# Mutating a nanobody against a Saprospirales coiled-coil protein

The target is a coiled coil domain-containing protein from a Saprospirales bacterium.

Target sequence: MDRDEFKSKAKKQINELFDRIEELEKKQEEVKHTADKKYEEQLKKLKEEKSMLKKRYEELEDVAEERWDEARDAFNKSADSFQKGFNELASIVRL

Starting nanobody, numbered sequentially along the chain: QVQLQESGGGLVQPGGSLRLSCAASGRDFSIYTMSWFRQAPGKEREFVATALSASGSTFYADSVQGRFTVSRDNAKNTVYLQMNSLKPEDTAVYYCAIGLGIRDESDYDYWGQGTQVTVSS

Computed backbone of the complex, before any changes:
């Protein structure tokens, strides 16, 4: 898979992942109630992973050819970690 | 190099309308949340409205709900704020922000320089 094709797929993947967590974040802000402490801690952890995944994506846009494989692998690891964290959060709220 | 530029501010009578725009450049921001904050003289900056990265999702501060509409055009890297039924209390410098948050300004990485909105008789 070439760099441009991977970047396009990565952008689509990020949009799908972020769309799902943004709906949860919006719902929490709208109801303004204290959720289960476990839920709040997991959501905070997932928001940190969201920020990291954004940084890995930005690196894909800027990275030199000789460092491409490292940047690609770092993005894939971060996306997997985010998905895993989201699945844990979804099990708490039965999504 | 990322730059954010607000426009559309001005002087308007109570009950009037304004439309703010914020054009962003230097990066594709389609995966980011785009939002508006405002700061009145002598007050802390406060959240106004957010256009989430998901299609069409929005979130508003209670004080503007039903009067303001936020929207975005990802092809132009631009977020808009339609402000209707303006009140003197809406007088402030309005800032656009881009990041991964909803209402918490500490979640935003990029900020514009602001545009003045004055609502006065």
């Amino acid at each position: 898979m070439d760099r441009d094709e991977f970047k396009s797929k990565a952008k689509k993947q990020i949009n799908e992942l972020f769309d799902r967590i943004e709906e949860l974040e919006k719902k929490q802000e709208e109801v303004k109630h204290t959720a289960d402490k476990k839920y709040e801690e997991q959501l905070k952890k997932l928001k940190e992973e969201k920020s990291m995944l954004k940084k890995r994506y930005e690196e894909l846009e800027d990275v030199a050819e000789e460092r491409w494989d490292e940047a690609r692998d770092a993005f894939n690891k971060s996306a997997d970690s985010f998905q895993k964290g989201f699945n844990e959060l979804a099990s708490i709220v039965r999504l | 190099q990322v730059q954010l530029q607000e426009s559309g501010g001005g002087l308007v009578q109570p009950g009037g309308s304004l439309r703010l725009s914020c054009a962003a450049s230097g990066r594709d921001f389609s995966i980011y949340t785009m939002s508006w904050f405002r700061q009145a003289p002598g007050k802390e900056r406060e959240f106004v409205a957010t256009a989430l990265s998901a299609s069409g999702s929005t979130f508003y501060a209670d004080s503007v709900q039903g009067r303001f509409t936020v929207s975005r055009d990802n092809a132009k890297n631009t977020v808009y704020l339609q402000m209707n039924s303006l009140k003197p209390e809406d007088t402030a410098v309005y800032y656009c922000a881009i990041g991964l948050g909803i209402r918490d300004e500490s979640d935003y990485d990029y900020w514009g320089q602001g545009t003045q909105v004055t609502v006065s008789s």

All structures and binding effects here are computational estimates, untested by experiment.

## 1. Position 28

The first design puts glutamine in place of Asp28 in CDR1. The starting nanobody, our initial reference, has no reliable pose from which to read contacts. Following this mutation, the target is predicted to be bound less well. The mutant also lacks a dependable pose, so contacts offer no explanation, and Asp28 stays.

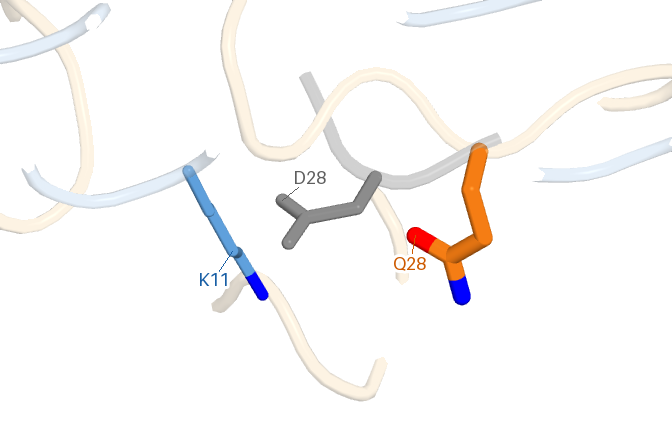
Glutamine in place of Asp28 near target Lys11, with the old side chain gray, the new one orange and target residues blue. Each close-up shows one of several predicted models, with close polar atoms joined by dashes; some don't hold up in repeat predictions, and the text doesn't count them.

## 2. Position 54

Serine goes in place of Ala54 in CDR2, whose contacts are likewise unknown. Computed scoring places this design far above the reference. A credible pose emerges, with Ser54 hydrogen-bonding to and resting against target Asp19. The added hydroxyl probably anchors the loop on that carboxylate. This design becomes the reference.

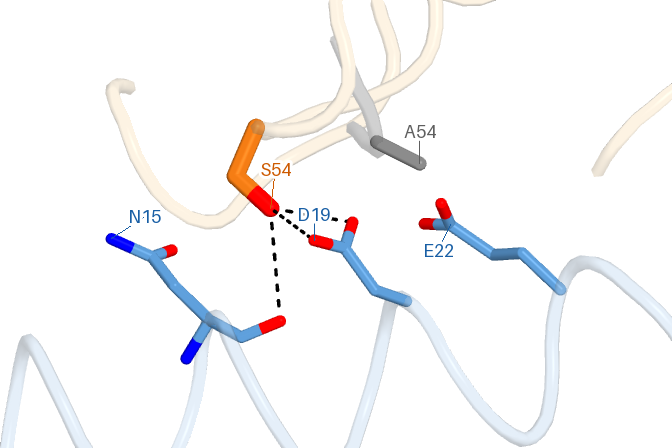
Serine in place of Ala54, with target Asn15, Asp19 and Glu22.

## 3. Positions 102 and 103

CDR3 receives proline in place of Ile102, which lies against target Glu25 and Lys26, and leucine in place of Arg103, which forms a salt bridge with target Glu29. Modeling suggests that the pair greatly loosens binding. No reliable pose remains. Proline may distort the loop and leucine cannot pair with an acid, but their effects are inseparable here.

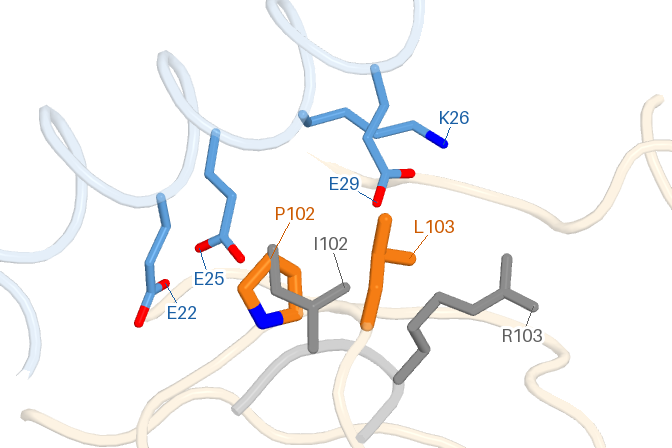
Proline in place of Ile102 and leucine in place of Arg103, with target Glu25, Lys26 and Glu29.

## 4. Position 54

The binder takes lysine in place of Ser54, the hydrogen-bond partner of target Asp19. Its predicted affinity falls sharply, and its placement becomes uncertain. Although lysine complements the acid's charge, it is probably too long to reproduce serine's close contact.

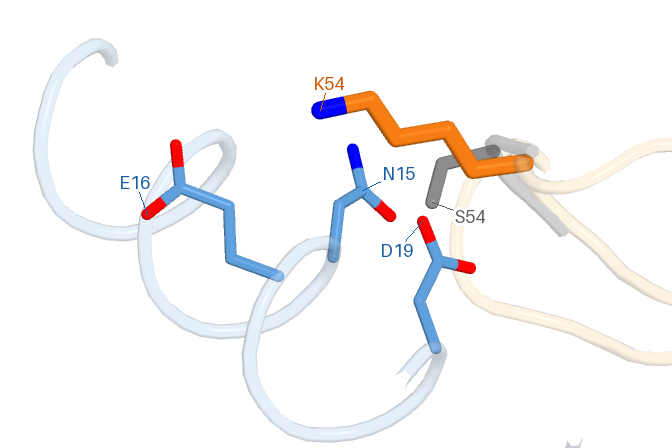
Lysine in place of Ser54, with target Asn15, Glu16 and Asp19.

## 5. Positions 33 and 100

This design has asparagine in place of Thr33, a CDR1 residue grazing target Glu22, and tyrosine in place of Leu100 in CDR3. Leu100 nestles against target Phe18, Lys50 and Lys54, with a backbone hydrogen bond to Lys50. Following these mutations, the target is expected to be bound much more weakly. No convincing pose forms, and either mutation could be responsible.

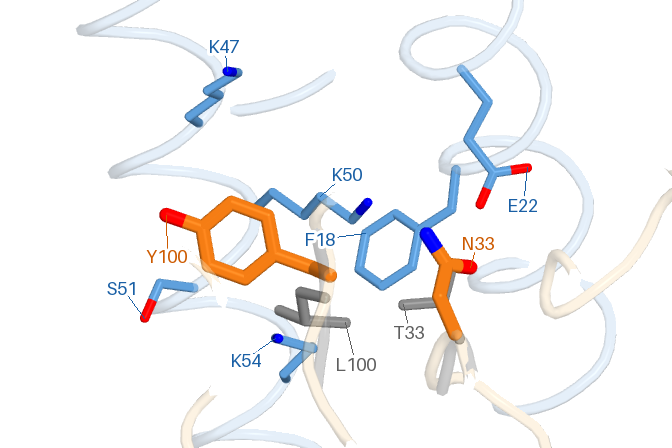
Asparagine in place of Thr33 and tyrosine in place of Leu100, with target Phe18, Glu22, Lys50 and Lys54.

## 6. Position 28

Threonine goes in place of Asp28, which in the reference forms a salt bridge with target Lys11. Scoring puts its predicted binding far below the reference, with no settled pose. Threonine, like glutamine earlier, is neutral, so the negative charge probably matters.

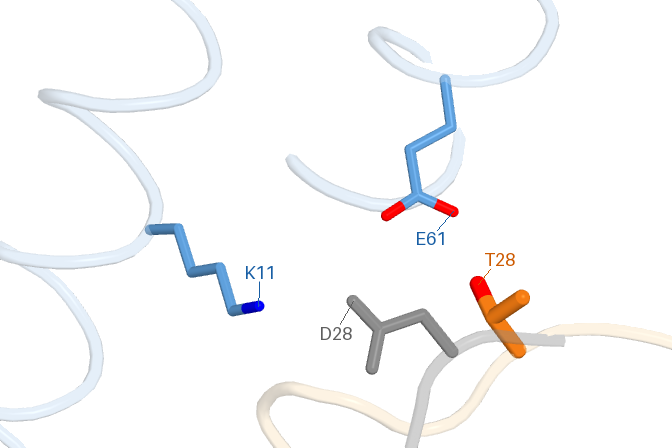
Threonine in place of Asp28, with target Lys11 and Glu61.

## 7. Positions 54 and 57

CDR2 takes alanine in place of Ser54, which bonds to target Asp19, and proline in place of Ser57, which only brushes target Lys26. The model suggests much looser binding and yields no trustworthy pose. Undoing the gain of design 2 could account for this, leaving proline's own effect unknown.

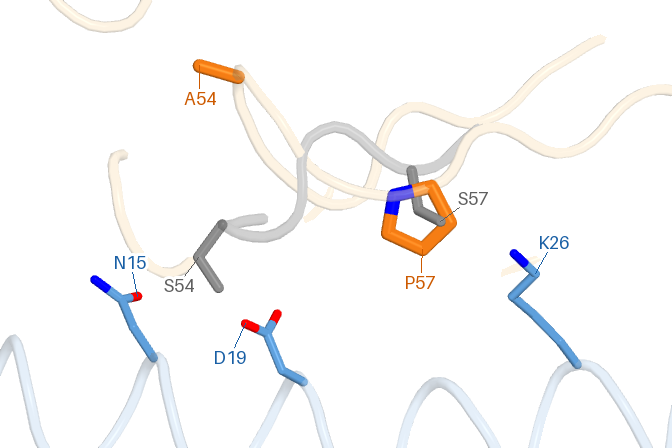
Alanine in place of Ser54 and proline in place of Ser57, overlaid on the earlier design's pose, with target Asp19 and Lys26.

## 8. Position 100

The binder now carries only tyrosine in place of Leu100, the residue against target Phe18, Lys50 and Lys54. Its computed affinity drops steeply, and the pose is again unresolved. Tyrosine alone is thus enough for a loss like that of design 5, perhaps because its ring is too bulky for the site.

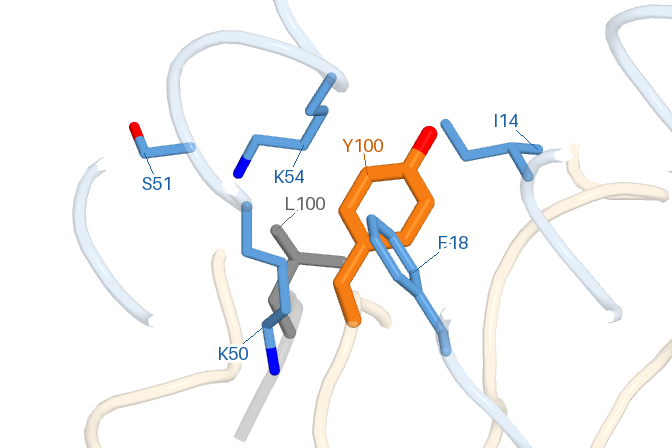
Tyrosine in place of Leu100, with target Phe18, Lys50, Ser51 and Lys54.

## 9. Positions 52 and 100

Here glycine goes in place of Leu52, a CDR2 residue resting on target Glu22, and isoleucine in place of Leu100, which contacts target Phe18, Lys50 and Lys54. Following these mutations, the target is predicted to be bound far better.

Ile100 keeps the backbone bond to target Lys50 and sits against Lys50, Ser51 and Lys54, while Gly52 hardly reaches target Glu22. Binder Ser53 gains a hydrogen bond to target Asp19, binder Ser55 settles against that same acid, and binder Arg27 gains a salt bridge with target Glu58. Binder Ile102 and Arg103 lose packing on target Lys26 and Glu29, respectively. Removing leucine's bulk may let CDR2 approach more closely, but neither mutation is tested alone. Both carry forward in the new reference.

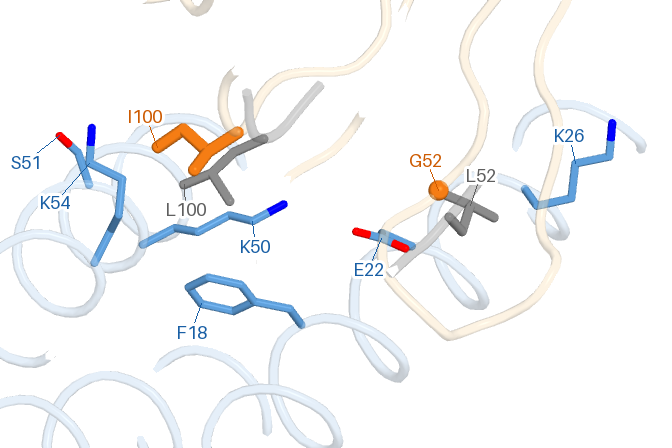
Glycine in place of Leu52 and isoleucine in place of Leu100, with target Glu22, Lys50, Ser51 and Lys54.

## 10. Position 32

CDR1 gets serine in place of Tyr32, which leans on target Lys54 and hydrogen-bonds to target Glu58. Computed scoring ranks it well below the reference. Ser32 scarcely meets Lys54, which also loses its salt bridge with binder Asp109 and now lies near the like-charged binder Arg27. Serine keeps a hydroxyl but apparently lacks the ring's reach and packing surface.

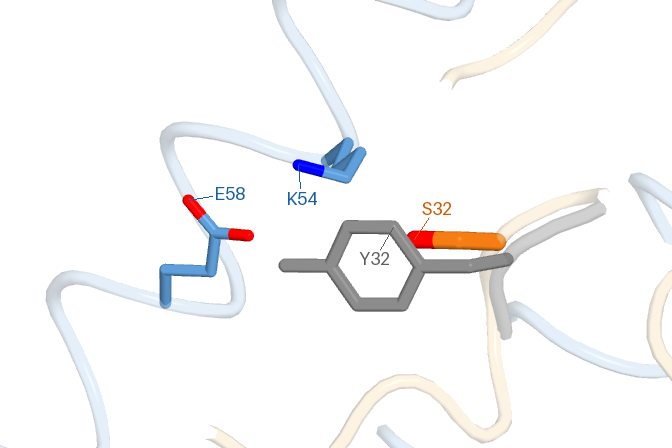
Serine in place of Tyr32, with target Lys54 and Glu58.

## 11. Position 52

Arginine goes in place of Gly52, which makes only glancing contact with target Glu22. The modeled complex suggests that this loosens binding considerably. Arg52 packs against target Phe18 and Glu22 and forms salt bridges with Asp19 and Glu22, but it approaches the target's positive Lys50, and binder Ser53 loses its hydrogen bonds to both acids. The new bridges seem a poor trade for the network they displace.

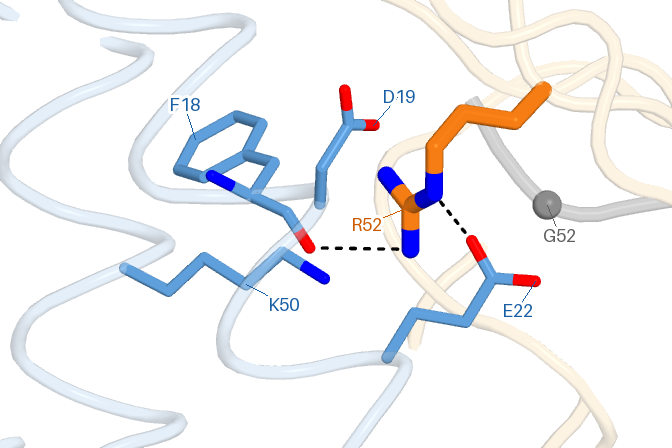
Arginine in place of Gly52, with target Phe18, Asp19, Glu22 and Lys50.

## 12. Positions 31 and 59

The binder takes threonine in place of Ile31, which in CDR1 touches target Ile14 and Tyr57, and tyrosine in place of Phe59, which in CDR2 lies across target Glu25, Lys26 and Glu29. Predicted affinity falls greatly, and no clear pose survives. Both mutations add polarity to packing residues, a plausible cost that cannot be assigned to either.

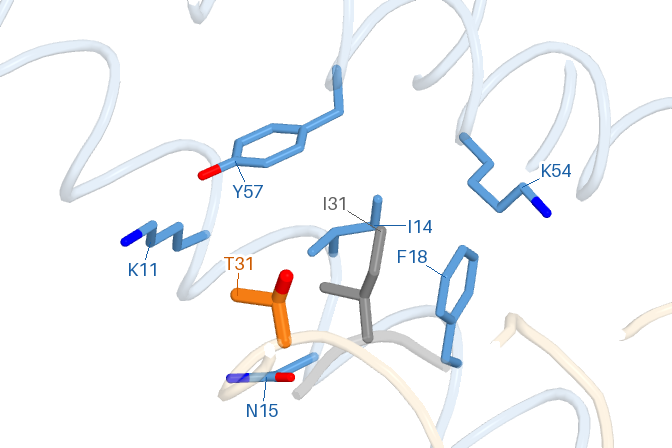
Threonine in place of Ile31, with target Ile14, Phe18 and Tyr57.

## 13. Position 53

This design puts proline in place of Ser53, which hydrogen-bonds to target Asp19 and Glu22, reaching the latter through its backbone too. Following the mutation, the target is expected to be bound far less well. The pose becomes unreliable, probably because proline has neither a hydroxyl nor a backbone NH to offer these acids.

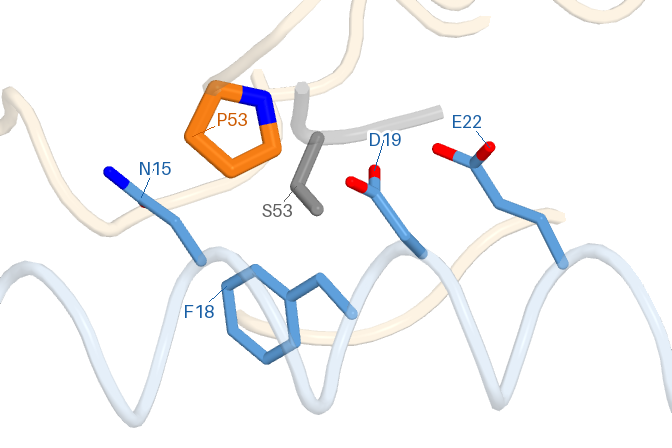
Proline in place of Ser53, with target Asp19 and Glu22.

## 14. Position 55

Aspartate goes in place of Ser55, which hydrogen-bonds to target Asp19 and Glu22 and touches Glu23. Scoring places its modeled binding far beneath the reference. Asp55 still rests on target Asp19, but loses the hydrogen bonds and brings negative charge close to all three acids. Repulsion is the likely cause.

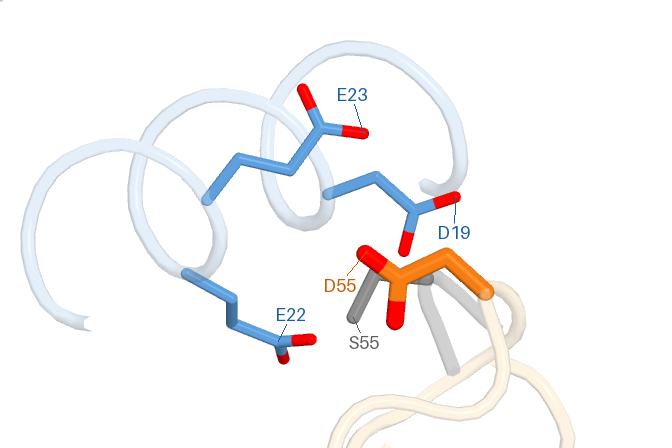
Aspartate in place of Ser55, with target Asp19, Glu22 and Glu23.

## 15. Position 32

CDR1 receives arginine in place of Tyr32, the partner of target Lys54 and Glu58. Modeling suggests much weaker binding, without a dependable pose. Arginine could pair with Glu58 but might repel Lys54, and like serine it lacks the aromatic ring this site seems to favor.

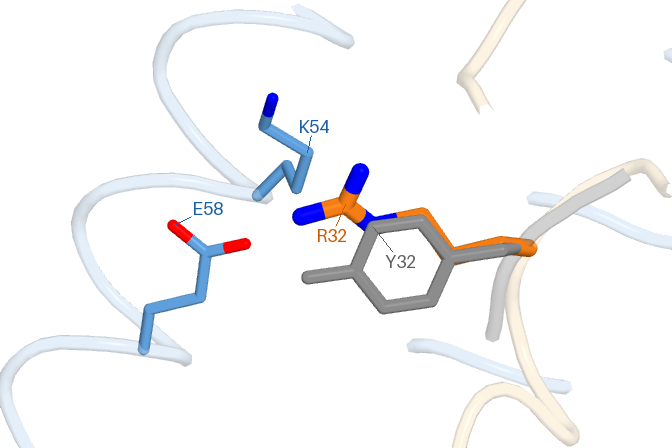
Arginine in place of Tyr32, overlaid on the earlier design's pose, with target Lys54 and Glu58.

## 16. Positions 54 and 109

The binder takes methionine in place of Ser54, which bonds to target Asp19 through side chain and backbone, and tyrosine in place of Asp109, a CDR3 residue salt-bridged to target Lys54. Its computed affinity declines steeply, and its position is unresolved. Each mutation removes a polar anchor, so either or both may be responsible.

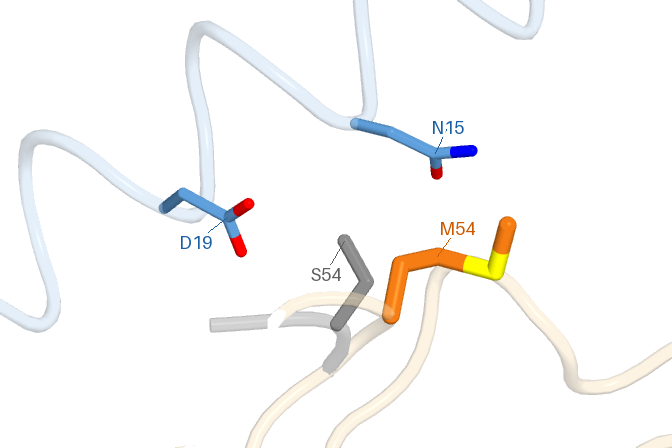
Methionine in place of Ser54, with target Asn15 and Asp19.

## 17. Position 31

Leucine goes in place of Ile31, which packs against target Ile14 and Tyr57. Following this mutation, the target is predicted to be bound much less well. No stable placement appears, so contacts cannot explain the loss. Because the residues are isomers, shape may matter here beyond hydrophobicity.

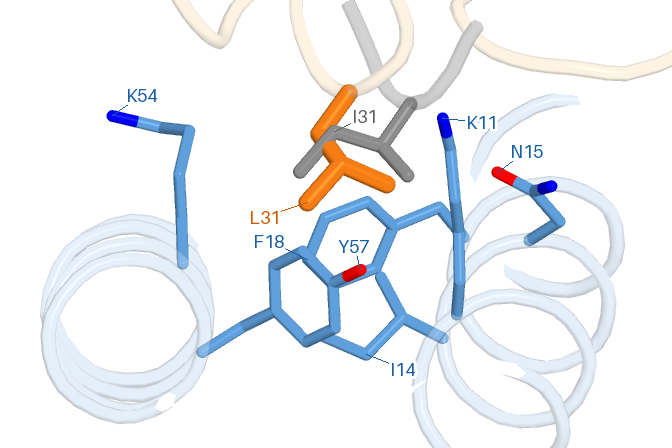
Leucine in place of Ile31, with target Ile14, Phe18 and Tyr57.

## 18. Positions 57 and 103

This design has tyrosine in place of Ser57, which skims target Glu22, Glu23 and Lys26, and serine in place of Arg103, the salt-bridge partner of target Glu29. Computed scoring leaves it far below the reference. The new tyrosine finds no consistent contact, and Ser103 makes just a hydrogen bond to Glu29. Despite a new salt bridge from binder Asp62 to target Lys32, binder Arg27 loses its own, and binder Ser54 and Ser55 each lose a hydrogen bond. These losses may explain the result, though neither mutation is isolated.

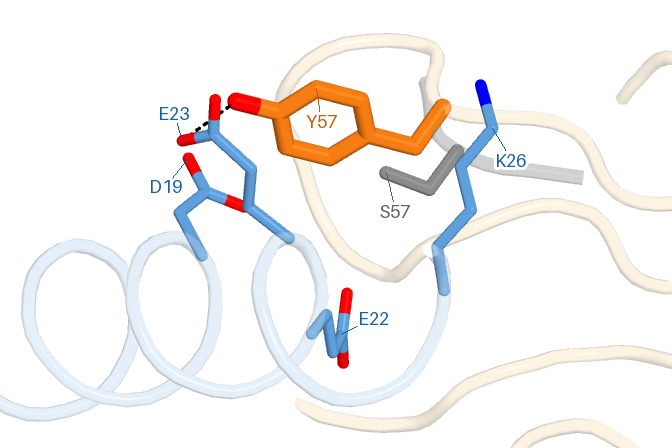
Tyrosine in place of Ser57, with target Glu22, Glu23 and Lys26.

## 19. Position 102

CDR3 takes leucine in place of Ile102, which rests against target Glu25. The modeled complex suggests markedly looser binding. Leu102 touches both Glu22 and Glu25 of the target, but binder Ser55 loses its hold on target Glu22 and Glu23, and binder Phe59 leaves target Glu29. Although contacts form elsewhere, the altered branching appears to unsettle neighboring CDR2.

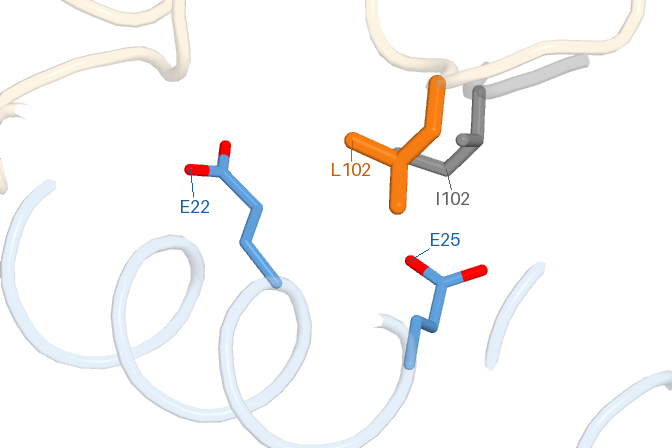
Leucine in place of Ile102, with target Glu22 and Glu25.

## The resulting nanobody

Design 9 is the best overall, with glycine in place of Leu52, serine in place of Ala54 and isoleucine in place of Leu100. It is predicted to bind far better than the starting nanobody, with moderate confidence in the interface.

Final sequence: QVQLQESGGGLVQPGGSLRLSCAASGRDFSIYTMSWFRQAPGKEREFVATAGSSSGSTFYADSVQGRFTVSRDNAKNTVYLQMNSLKPEDTAVYYCAIGIGIRDESDYDYWGQGTQVTVSS

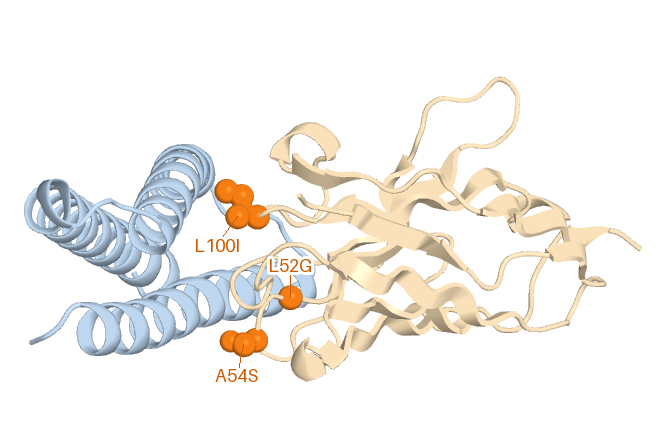
The final complex, with the target pale blue, the binder pale orange and side chains that differ from the start as orange spheres.

## What this target wants

On this helical surface, the predictions favor small hydrogen-bond donors at binder positions 53 to 55, facing the target's acidic Asp19, Glu22 and Glu23. Serine suits all three, beside glycine at 52, whose benefit is seen only together with Ile100.

They favor specific packing shapes: binder Ile31 against target Ile14 and Tyr57, Tyr32 against target Lys54 and Glu58, Ile100 against target Lys50, Ser51 and Lys54, and Ile102 and Phe59 around target Glu25. Complementary charges complete the modeled interface, pairing binder Arg27, Asp28, Arg103 and Asp109 with target Glu58, Lys11, Glu29 and Lys54, respectively.

The predictions disfavor long positive side chains at binder positions 52 and 54, proline at 53, an acid at 55, a neutral residue at 28, losing the ring at 32 and adding one at 100. Even leucine for isoleucine at 31 or 102 is predicted to be costly.